The target was an anti-sigma factor antagonist from Micromonosporaceae.

Target sequence: MRATITEHRPDVAVLHLRGELDADTSNELRVVLAELLERPVPRIVVDLTELKFCDSIGLSTFIISKEVIVARGGWLSFASADPFLTKLLRTVGLSRYFAIFPEVDDAIAAGQL

Starting binder sequence: GYHGPIFKVEDEDGTRRAGGFVMYKDKILAFIVEKEKGEDDYIAYVNVDDLKTDEIKTYDIILDEPVDFDERISEKIFIKEAEKAFKKVEKLIN

Modelled complex:
């Protein structure tokens, strides 16, 4: 799994994930998210477009992170042009819990409202 | 076999859910146990998402053992119930 961060105004981080998120790679995600969670009011778009797979450990990591972020007045949302991860979130019943957008710019625009 | 882990979440309306999933052929199978706020019992089901047709079917599951999200031992019960539910549904959709 590979993670890169790009900054967007105002104060939005876009976390780009590539590869597979599973038990072997979940620690890498936690480390990157911990860095972003040092922000006083984290505003994060997780771009899943190049993520091939995400297991329940990965989902749990995002759920826990979102709880912390929301408690600080921030937000976390997903973007994916690849329908697989969108379908996964719907199938597991997390599409009401997570905001999911087809493009990163859509997720940023929604979070600014 | 299904070994966990389990995700757990509470929605804004107070509904508590625990879930896990497996891949089976060209399908995603998700086992969900949820309790609405103010209800006494949990409900359980398997969602089957056919990735080729983009159709989701839901199969109701009767739990053999109660699942209580507040107890540590309930994760073991969840995993056991999930494995049984996945095997049952895999036979139905074979």
């Amino acid at each position: 799994m590979r993670a890169t961060i790009t900054e967007h105004r105002p104060d939005v981080a876009v976390l780009h994930l590539r590869g597979e998120l599973d038990a072997d790679t979940s620690n890498e995600l936690r480390v990157v998210l911990a860095e972003l969670l040092e922000r006083p009011v984290p505003r994060i778009v997780v771009d899943l477009t190049e993520l091939k797979f995400c297991d329940s450990i990965g989902l749990s990591t995002f759920i826990i992170s979102k709880e912390v972020i929301v408690a600080r007045g921030g937000w976390l949302s997903f973007a994916s042009a690849d329908p697989f991860l969108t379908k996964l979130l719907r199938t597991v019943g997390l599409s009401r819990y997570f905001a999911i957008f087809p493009e990163v710019d859509d997720a940023i625009a929604a979070g600014q409202l | 076999g299904y070994h966990g882990p389990i995700f757990k979440v509470e929605d804004e309306d107070g509904t508590r859910r625990a879930g896990g999933f497996v891949m089976y052929k060209d399908k995603i199978l998700a086992f969900i146990v949820e309790k609405e706020k103010g209800e006494d019992d949990y409900i359980a089901y398997v969602n089957v998402d056919d990735l080729k047709t983009d159709e989701i079917k839901t199969y109701d599951i009767i739990l053999d053992e109660p699942v209580d999200f507040d107890e540590r031992i309930s994760e073991k019960i969840f995993i056991k119930e999930a494995e049984k539910a996945f095997k049952k549904v895999e036979k139905l959709i074979n």

All structures and binding effects here were predicted by computation, not measured by experiment.

## Trial 1

Against the starting template, the Phe21Leu + Asn47Ser variant lost on predicted affinity. On the binder's second strand, Phe21 had packed against target Phe53, Asp55, Ser56, Leu59, Leu88 and Val92; the smaller leucine missed Ser56 and Leu59. On the fourth strand, Ser47 touched target Thr91 but lacked asparagine's hydrogen bond to its backbone. Either loss could have mattered.

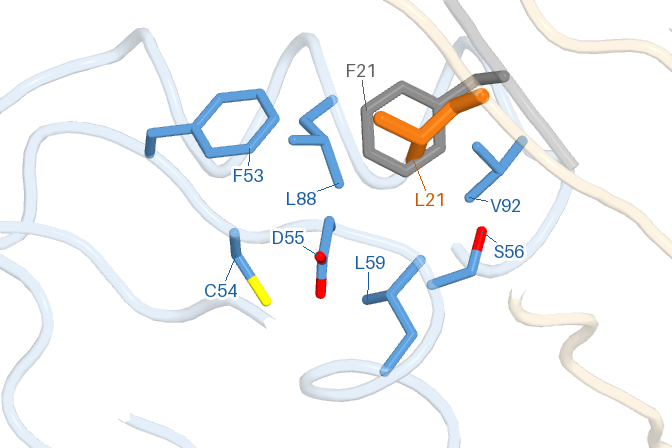
Phe21Leu near target Phe53, Ser56, Leu59 and Val92, with the old side chain gray, the new one orange and target residues blue. Only one of the repeated predictions is pictured each time, with dashes for its possible hydrogen bonds; the discussion ignores those that don't recur across predictions.

## Trial 2

The binder with Phe21Glu was a much weaker predicted hit than the template, and no reliable bound structure emerged. The edit replaced a broadly packed ring with a carboxylate near target Asp55 and several hydrophobic residues. In this template, apparently, nothing made up for the lost packing.

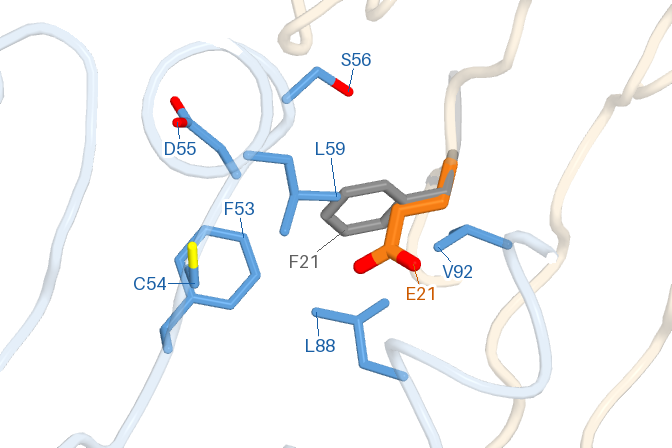
Phe21Glu laid onto the template's pose, near target Asp55, Ser56, Leu59 and Val92.

## Trial 3

The Arg17Asp + Ile28Trp variant's computed affinity sank far below the template's, leaving its placement uncertain. Binder Arg17 had hydrogen-bonded to the backbone of target Gly93, while Ile28, on the third strand, had packed against target Phe84, Leu88 and Thr91. Aspartate could not donate that bond, and tryptophan may have been too bulky, but the effects were not separated.

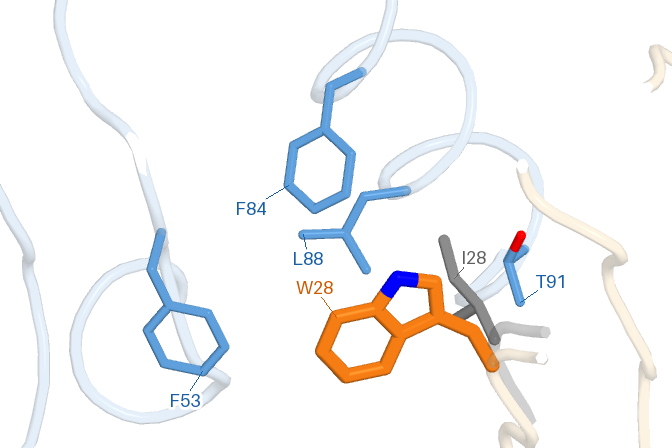
Ile28Trp near target Phe53, Phe84, Leu88 and Thr91.

## Trial 4

The Val9Leu variant tied with the template on predicted affinity. Both side chains reached from the binder's first strand to target Ile63, Leu94 and Tyr97. This hydrophobic patch seemed to accept an extra carbon without rewarding it, and Val9 stayed.

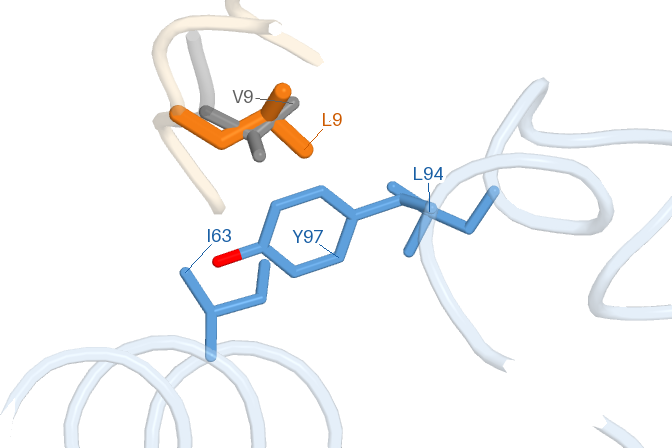
Val9Leu near target Ile63, Leu94 and Tyr97.

## Trial 5

With Asp11Ile + Ala30Thr, the binder was a far weaker predicted hit and could not be placed reliably. Isoleucine removed the charge through which binder Asp11 had formed a salt bridge with target Arg96. Threonine added a branch where binder Ala30, on the third strand, already met target Thr91 and Val92. Lost attraction, crowding or both may have been responsible.

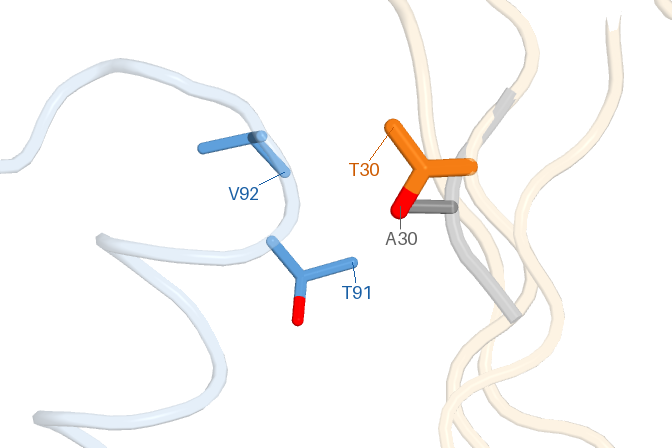
Ala30Thr near target Thr91 and Val92.

## Trial 6

The Phe21Lys variant's modelled affinity fell far below the template's, with no dependable bound structure. A flexible, positively charged chain was presumably a poor substitute for the ring against target Leu59, Leu88 and Val92, even with target Asp55 nearby. Neither charge had worked as a lone edit on this template.

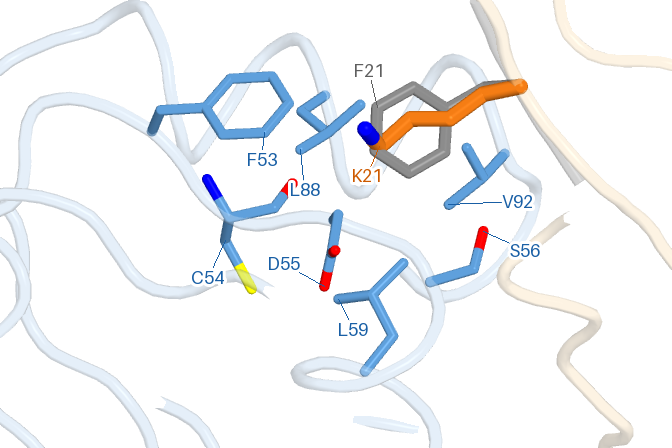
Phe21Lys laid onto the template's pose, near target Asp55, Leu59, Leu88 and Val92.

## Trial 7

Against the template, the Ala30His + Asp54Tyr variant lost heavily on predicted affinity, and its binding mode was unresolved. Histidine put a ring where the binder's alanine had fitted against target Thr91 and Val92. Tyrosine removed the charge that paired Asp54, on the binder's fifth strand, with target Lys87. As in trial 5, possible crowding coincided with removal of a salt bridge.

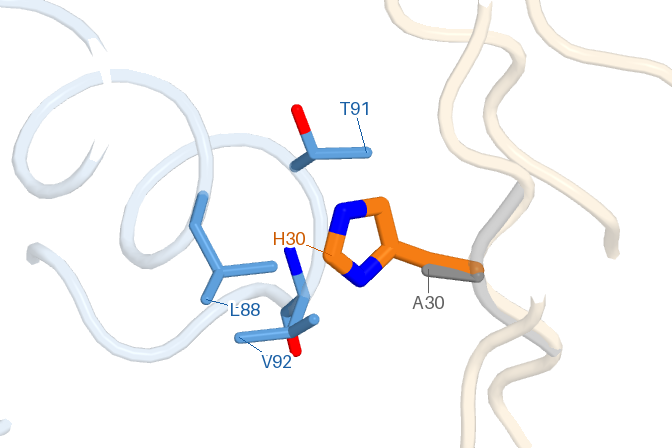
Ala30His laid onto the template's pose, near target Leu88, Thr91 and Val92.

## Trial 8

The binder with Asn94Gln was a comparable predicted hit to the template. Neither amide made lasting contact with the target from the binder's C-terminus, so lengthening the side chain had little to act on. The edit was not kept.

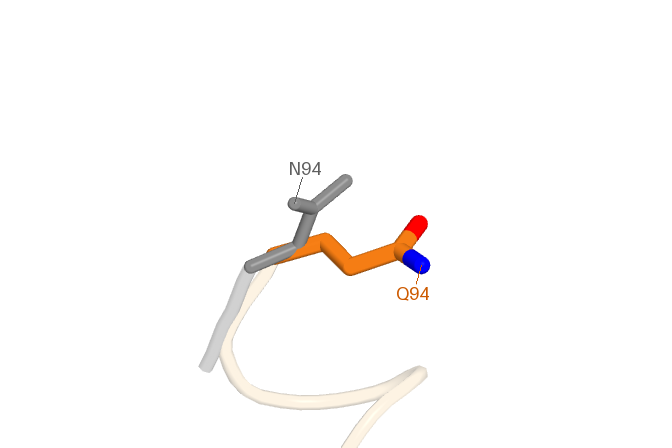
Asn94Gln, with no target residue close enough to draw.

## Trial 9

The Phe7Tyr variant's predicted affinity rose above the template's. On the binder's first strand, Phe7 had packed against target Leu59, Ile63, Val92 and Leu94. Tyrosine gave up Leu59, kept the others and hydrogen-bonded to the Val92 backbone. Its hydroxyl probably helped by satisfying a polar group beside the hydrophobic patch.

Elsewhere, binder Arg17 gained packing against target Gly93, and binder Asp49 and Thr53 gained contacts with target Lys87. Binder Met23 and Ile28 left target Phe84, and Ile28 also left Thr91. This variant became the template.

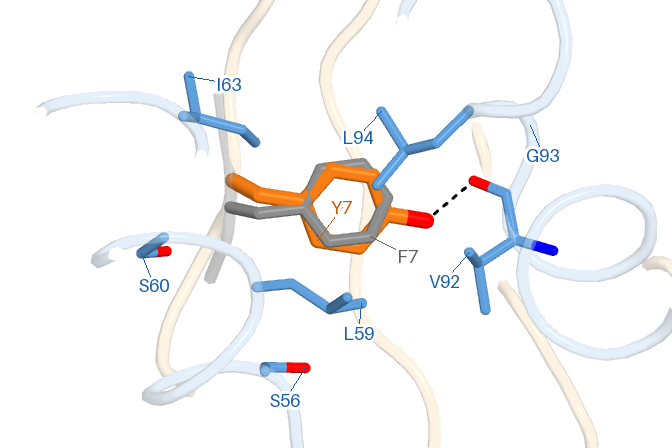
Phe7Tyr near target Leu59, Ile63, Val92, Gly93 and Leu94.

## Trial 10

The Glu10Lys + Ile56Leu variant tied with the new template on computed affinity. Binder position 10 only grazed target Tyr97 with either charge. On the fifth strand, Ile56 had touched target Lys87, Arg90 and Thr91, whereas leucine kept only Arg90. Other changes may have balanced out: binder Asp11 regained its salt bridge to target Arg96, for example, while binder Asp49 lost one to Lys87. Neither edit was kept.

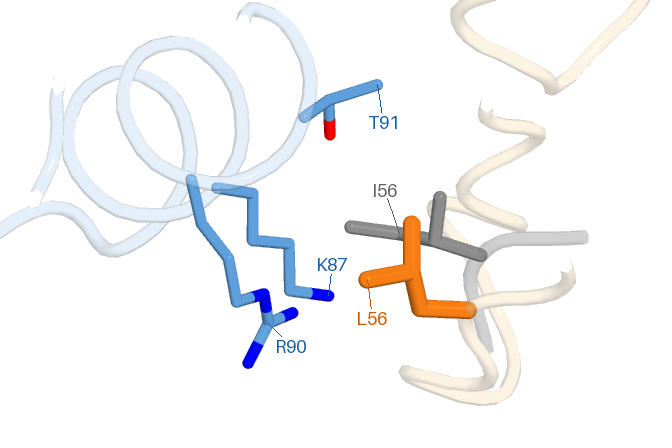
Ile56Leu near target Lys87, Arg90 and Thr91.

## Trial 11

The binder with Phe21Glu + Asp49Tyr was a stronger predicted hit than the template. Glu21 gave up phenylalanine's packing against target Asp55 and Leu59, kept Ser56 and Val92, and hydrogen-bonded to both the side chain and backbone of Ser56. On the fourth strand, Tyr49 surrendered aspartate's salt bridge to target Lys87 and hydrogen bond to Thr91, but packed against both and reached Phe84.

Binder Tyr7 also gained a hydrogen bond to the target's Gly93 backbone, and binder Asp11 paired with target Arg96. Phe21Glu had fared very badly alone in trial 2, so its effect evidently depended on Tyr7, Tyr49 or both. Neither new edit could take sole credit, and both entered the template.

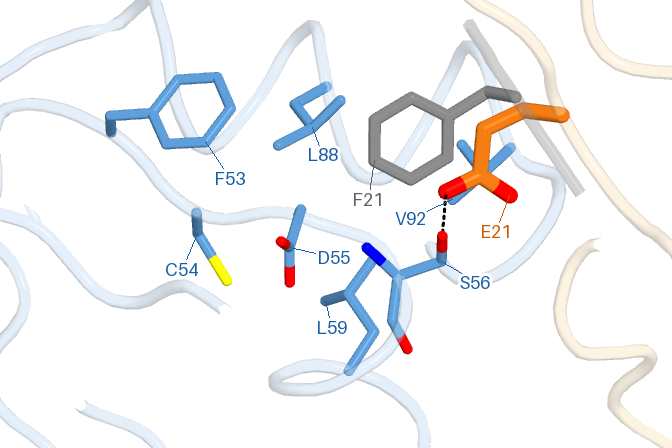
Phe21Glu near target Asp55, Ser56, Leu59 and Val92.

## Trial 12

The Lys27Tyr variant's predicted affinity stayed level with the template's. Although it adjoined Ile28 on the binder's third strand, position 27 made no sustained target contact with either side chain. A salt bridge appeared between binder Glu34 and target Arg96 without evident benefit, and Lys27 stayed.

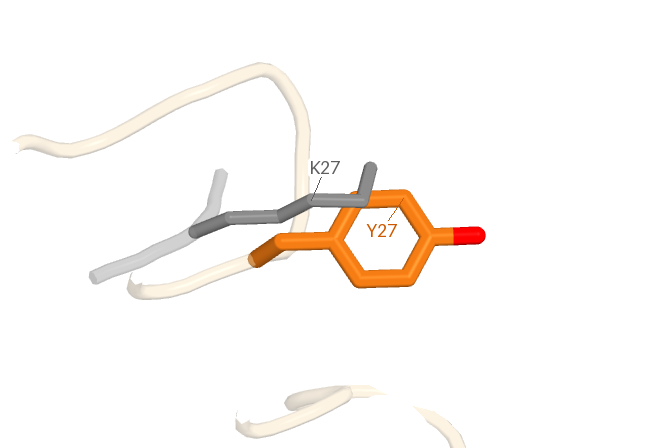
Lys27Tyr, with no target residue close enough to draw.

## Trial 13

Against the template, the Tyr49His variant lost by a wide margin on predicted affinity and had no trustworthy bound structure. The smaller, more polar ring probably could not reproduce tyrosine's packing across target Phe84, Lys87 and Thr91. This single edit showed how much the Glu21 template relied on Tyr49.

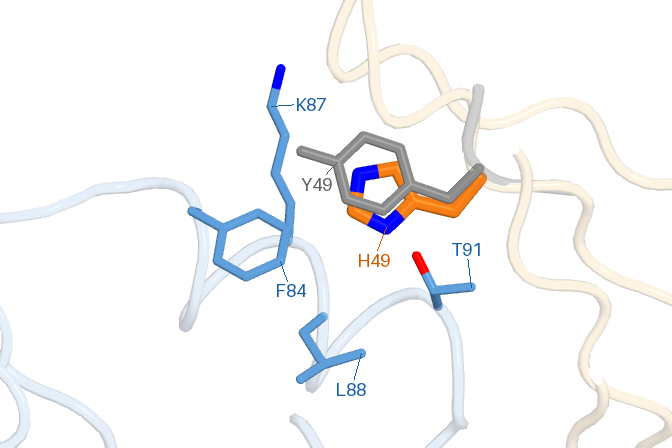
Tyr49His laid onto the template's pose, near target Phe84, Lys87 and Thr91.

## Trial 14

With Ile28Met + Tyr49Gln, the binder was a much weaker predicted hit, and its position on the target was uncertain. Flexible methionine replaced a branched residue that had touched target Thr91, and glutamine removed the ring that had reached target Phe84. Given trial 13, losing Tyr49 may have been enough, though Met28 could have contributed.

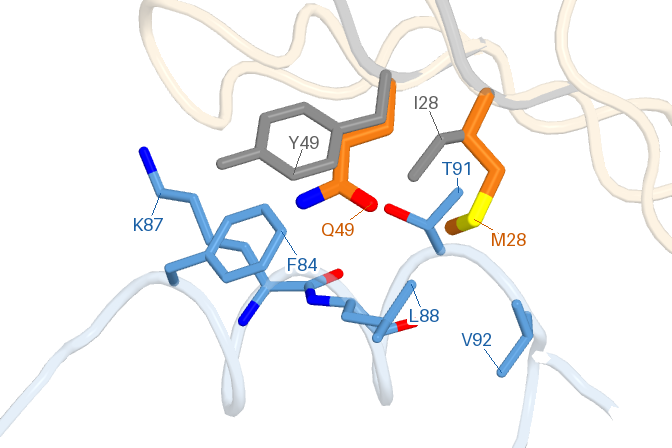
Tyr49Gln + Ile28Met laid onto the template's pose, near target Phe84, Lys87, Leu88 and Thr91.

## Trial 15

The Asn47Thr + Leu51Tyr variant's computed affinity dropped far below the template's, without a reliable complex. Threonine may have been too short to keep binder Asn47's hydrogen bond to the target's Thr91 backbone, as serine seemed to be in trial 1. Tyrosine also enlarged a binder loop residue already touching target Phe84. Either could have disturbed the fit.

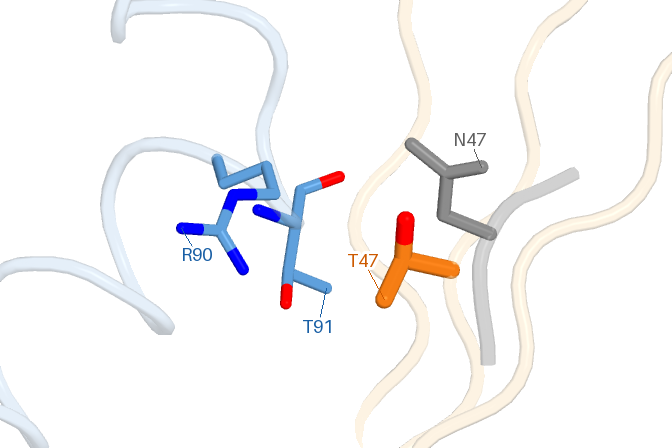
Asn47Thr laid onto the template's pose, near target Arg90 and Thr91.

## Trial 16

Against the template, the Arg17Ile + Glu21Val variant lost on modelled affinity. Ile17 only brushed target Gly93, where arginine had packed and hydrogen-bonded. Val21 touched target Asp55, Ser56 and Val92 and had a backbone hydrogen bond with Ser56, but lacked glutamate's bond to the serine side chain. Binder Tyr7 also lost its Gly93 bond. New packing by binder Tyr7 and Met23 apparently did not repay these polar losses.

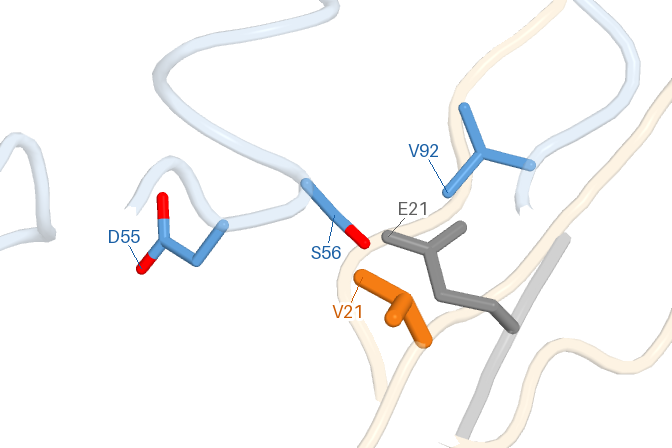
Glu21Val near target Asp55, Ser56 and Val92.

## Trial 17

The binder with Tyr7Phe + Asp54Leu was a far weaker predicted hit and could not be positioned with confidence. Phenylalanine removed the hydroxyl from a residue that had bonded to the backbone of target Val92 and Gly93. Leucine removed the charge that paired with target Lys87. Trial 9 supported a role for the hydroxyl, but its share here remained unknown.

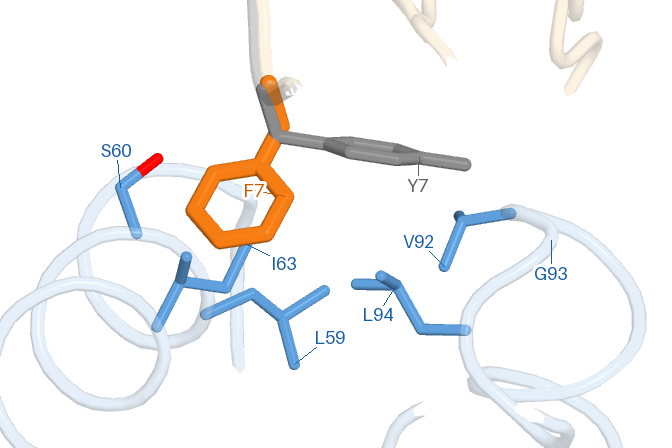
Tyr7Phe laid onto the template's pose, near target Ile63, Val92, Gly93 and Leu94.

## Trial 18

The Glu39Ser variant's predicted affinity sank far below the template's, with no reliable bound structure. Glu39 lay in a binder loop and had no persistent target contact, so the interface contacts did not explain this result.

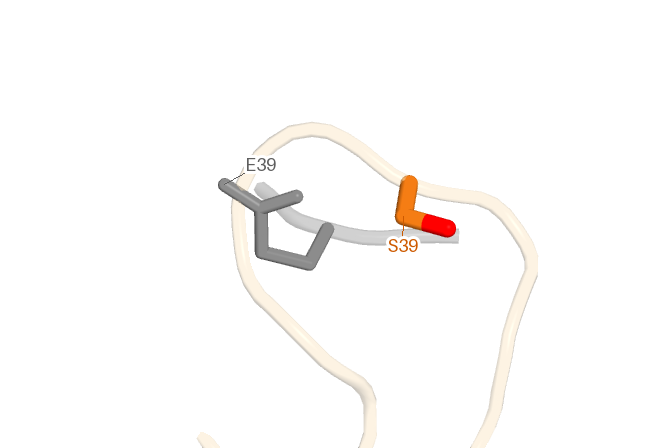
Glu39Ser laid onto the template's pose, with no target residue close enough to draw.

## Trial 19

Against the template, the Asp11Thr + Ile56Phe variant lost heavily on predicted affinity. Binder Thr11 no longer engaged target Arg96, and Phe56 kept target Arg90 but lost Lys87. The binder shifted, also breaking its Asp13 salt bridge to Arg96 and its Tyr7 bond to target Gly93. Leucine at position 56 had lost Lys87 without a net penalty in trial 10, which cast suspicion on Thr11, although phenylalanine's bulk could also have mattered.

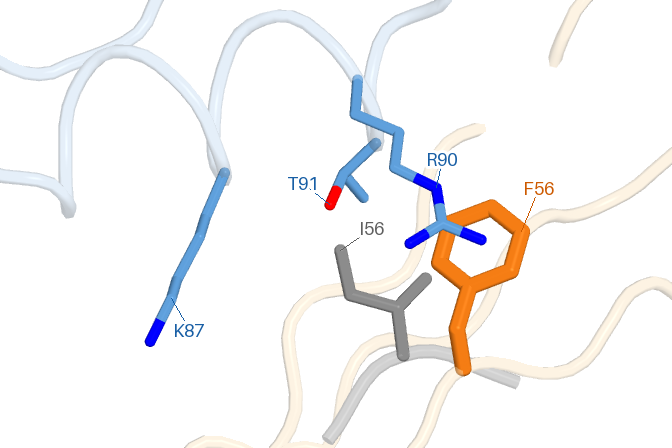
Ile56Phe near target Lys87, Arg90 and Thr91.

## The resulting design

The best design came from trial 11 and carried Phe7Tyr + Phe21Glu + Asp49Tyr. Its predicted binding was far better than the starting design's, and its interface was modelled with confidence.

Final binder sequence: GYHGPIYKVEDEDGTRRAGGEVMYKDKILAFIVEKEKGEDDYIAYVNVYDLKTDEIKTYDIILDEPVDFDERISEKIFIKEAEKAFKKVEKLIN

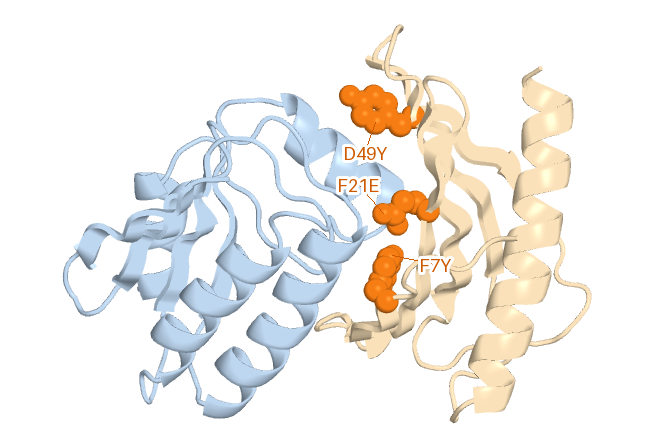
The final complex, with the target pale blue, the binder pale orange and side chains that differ from the start as orange spheres.

The predictions favored a binder sheet combining hydrophobic packing with well-placed hydrogen bonds. Binder position 7 preferred tyrosine, which packed against target Ile63, Val92 and Leu94 and bonded to the backbone of Val92 and Gly93. Position 9 accepted valine or leucine. Glutamate at position 21, bonding to target Ser56, was favored only alongside Tyr7 and Tyr49, with the latter spanning target Phe84, Lys87 and Thr91.

On evidence from paired edits, the predictions also favored keeping binder Ala30 small against target Thr91 and Val92, with Ile28 nearby, and retaining Asn47 and Arg17 as hydrogen-bond partners for the target backbone. Acidic side chains at binder positions 11 and 54 suited target Arg96 and Lys87.

The changes to avoid were extra bulk at binder positions 28, 30 and 51, removal of those two acids, a lone charged substitution at position 21, and replacement of Tyr49 once Glu21 was present. Edits away from the interface brought no predicted gain and, as Glu39Ser showed, were not always harmless.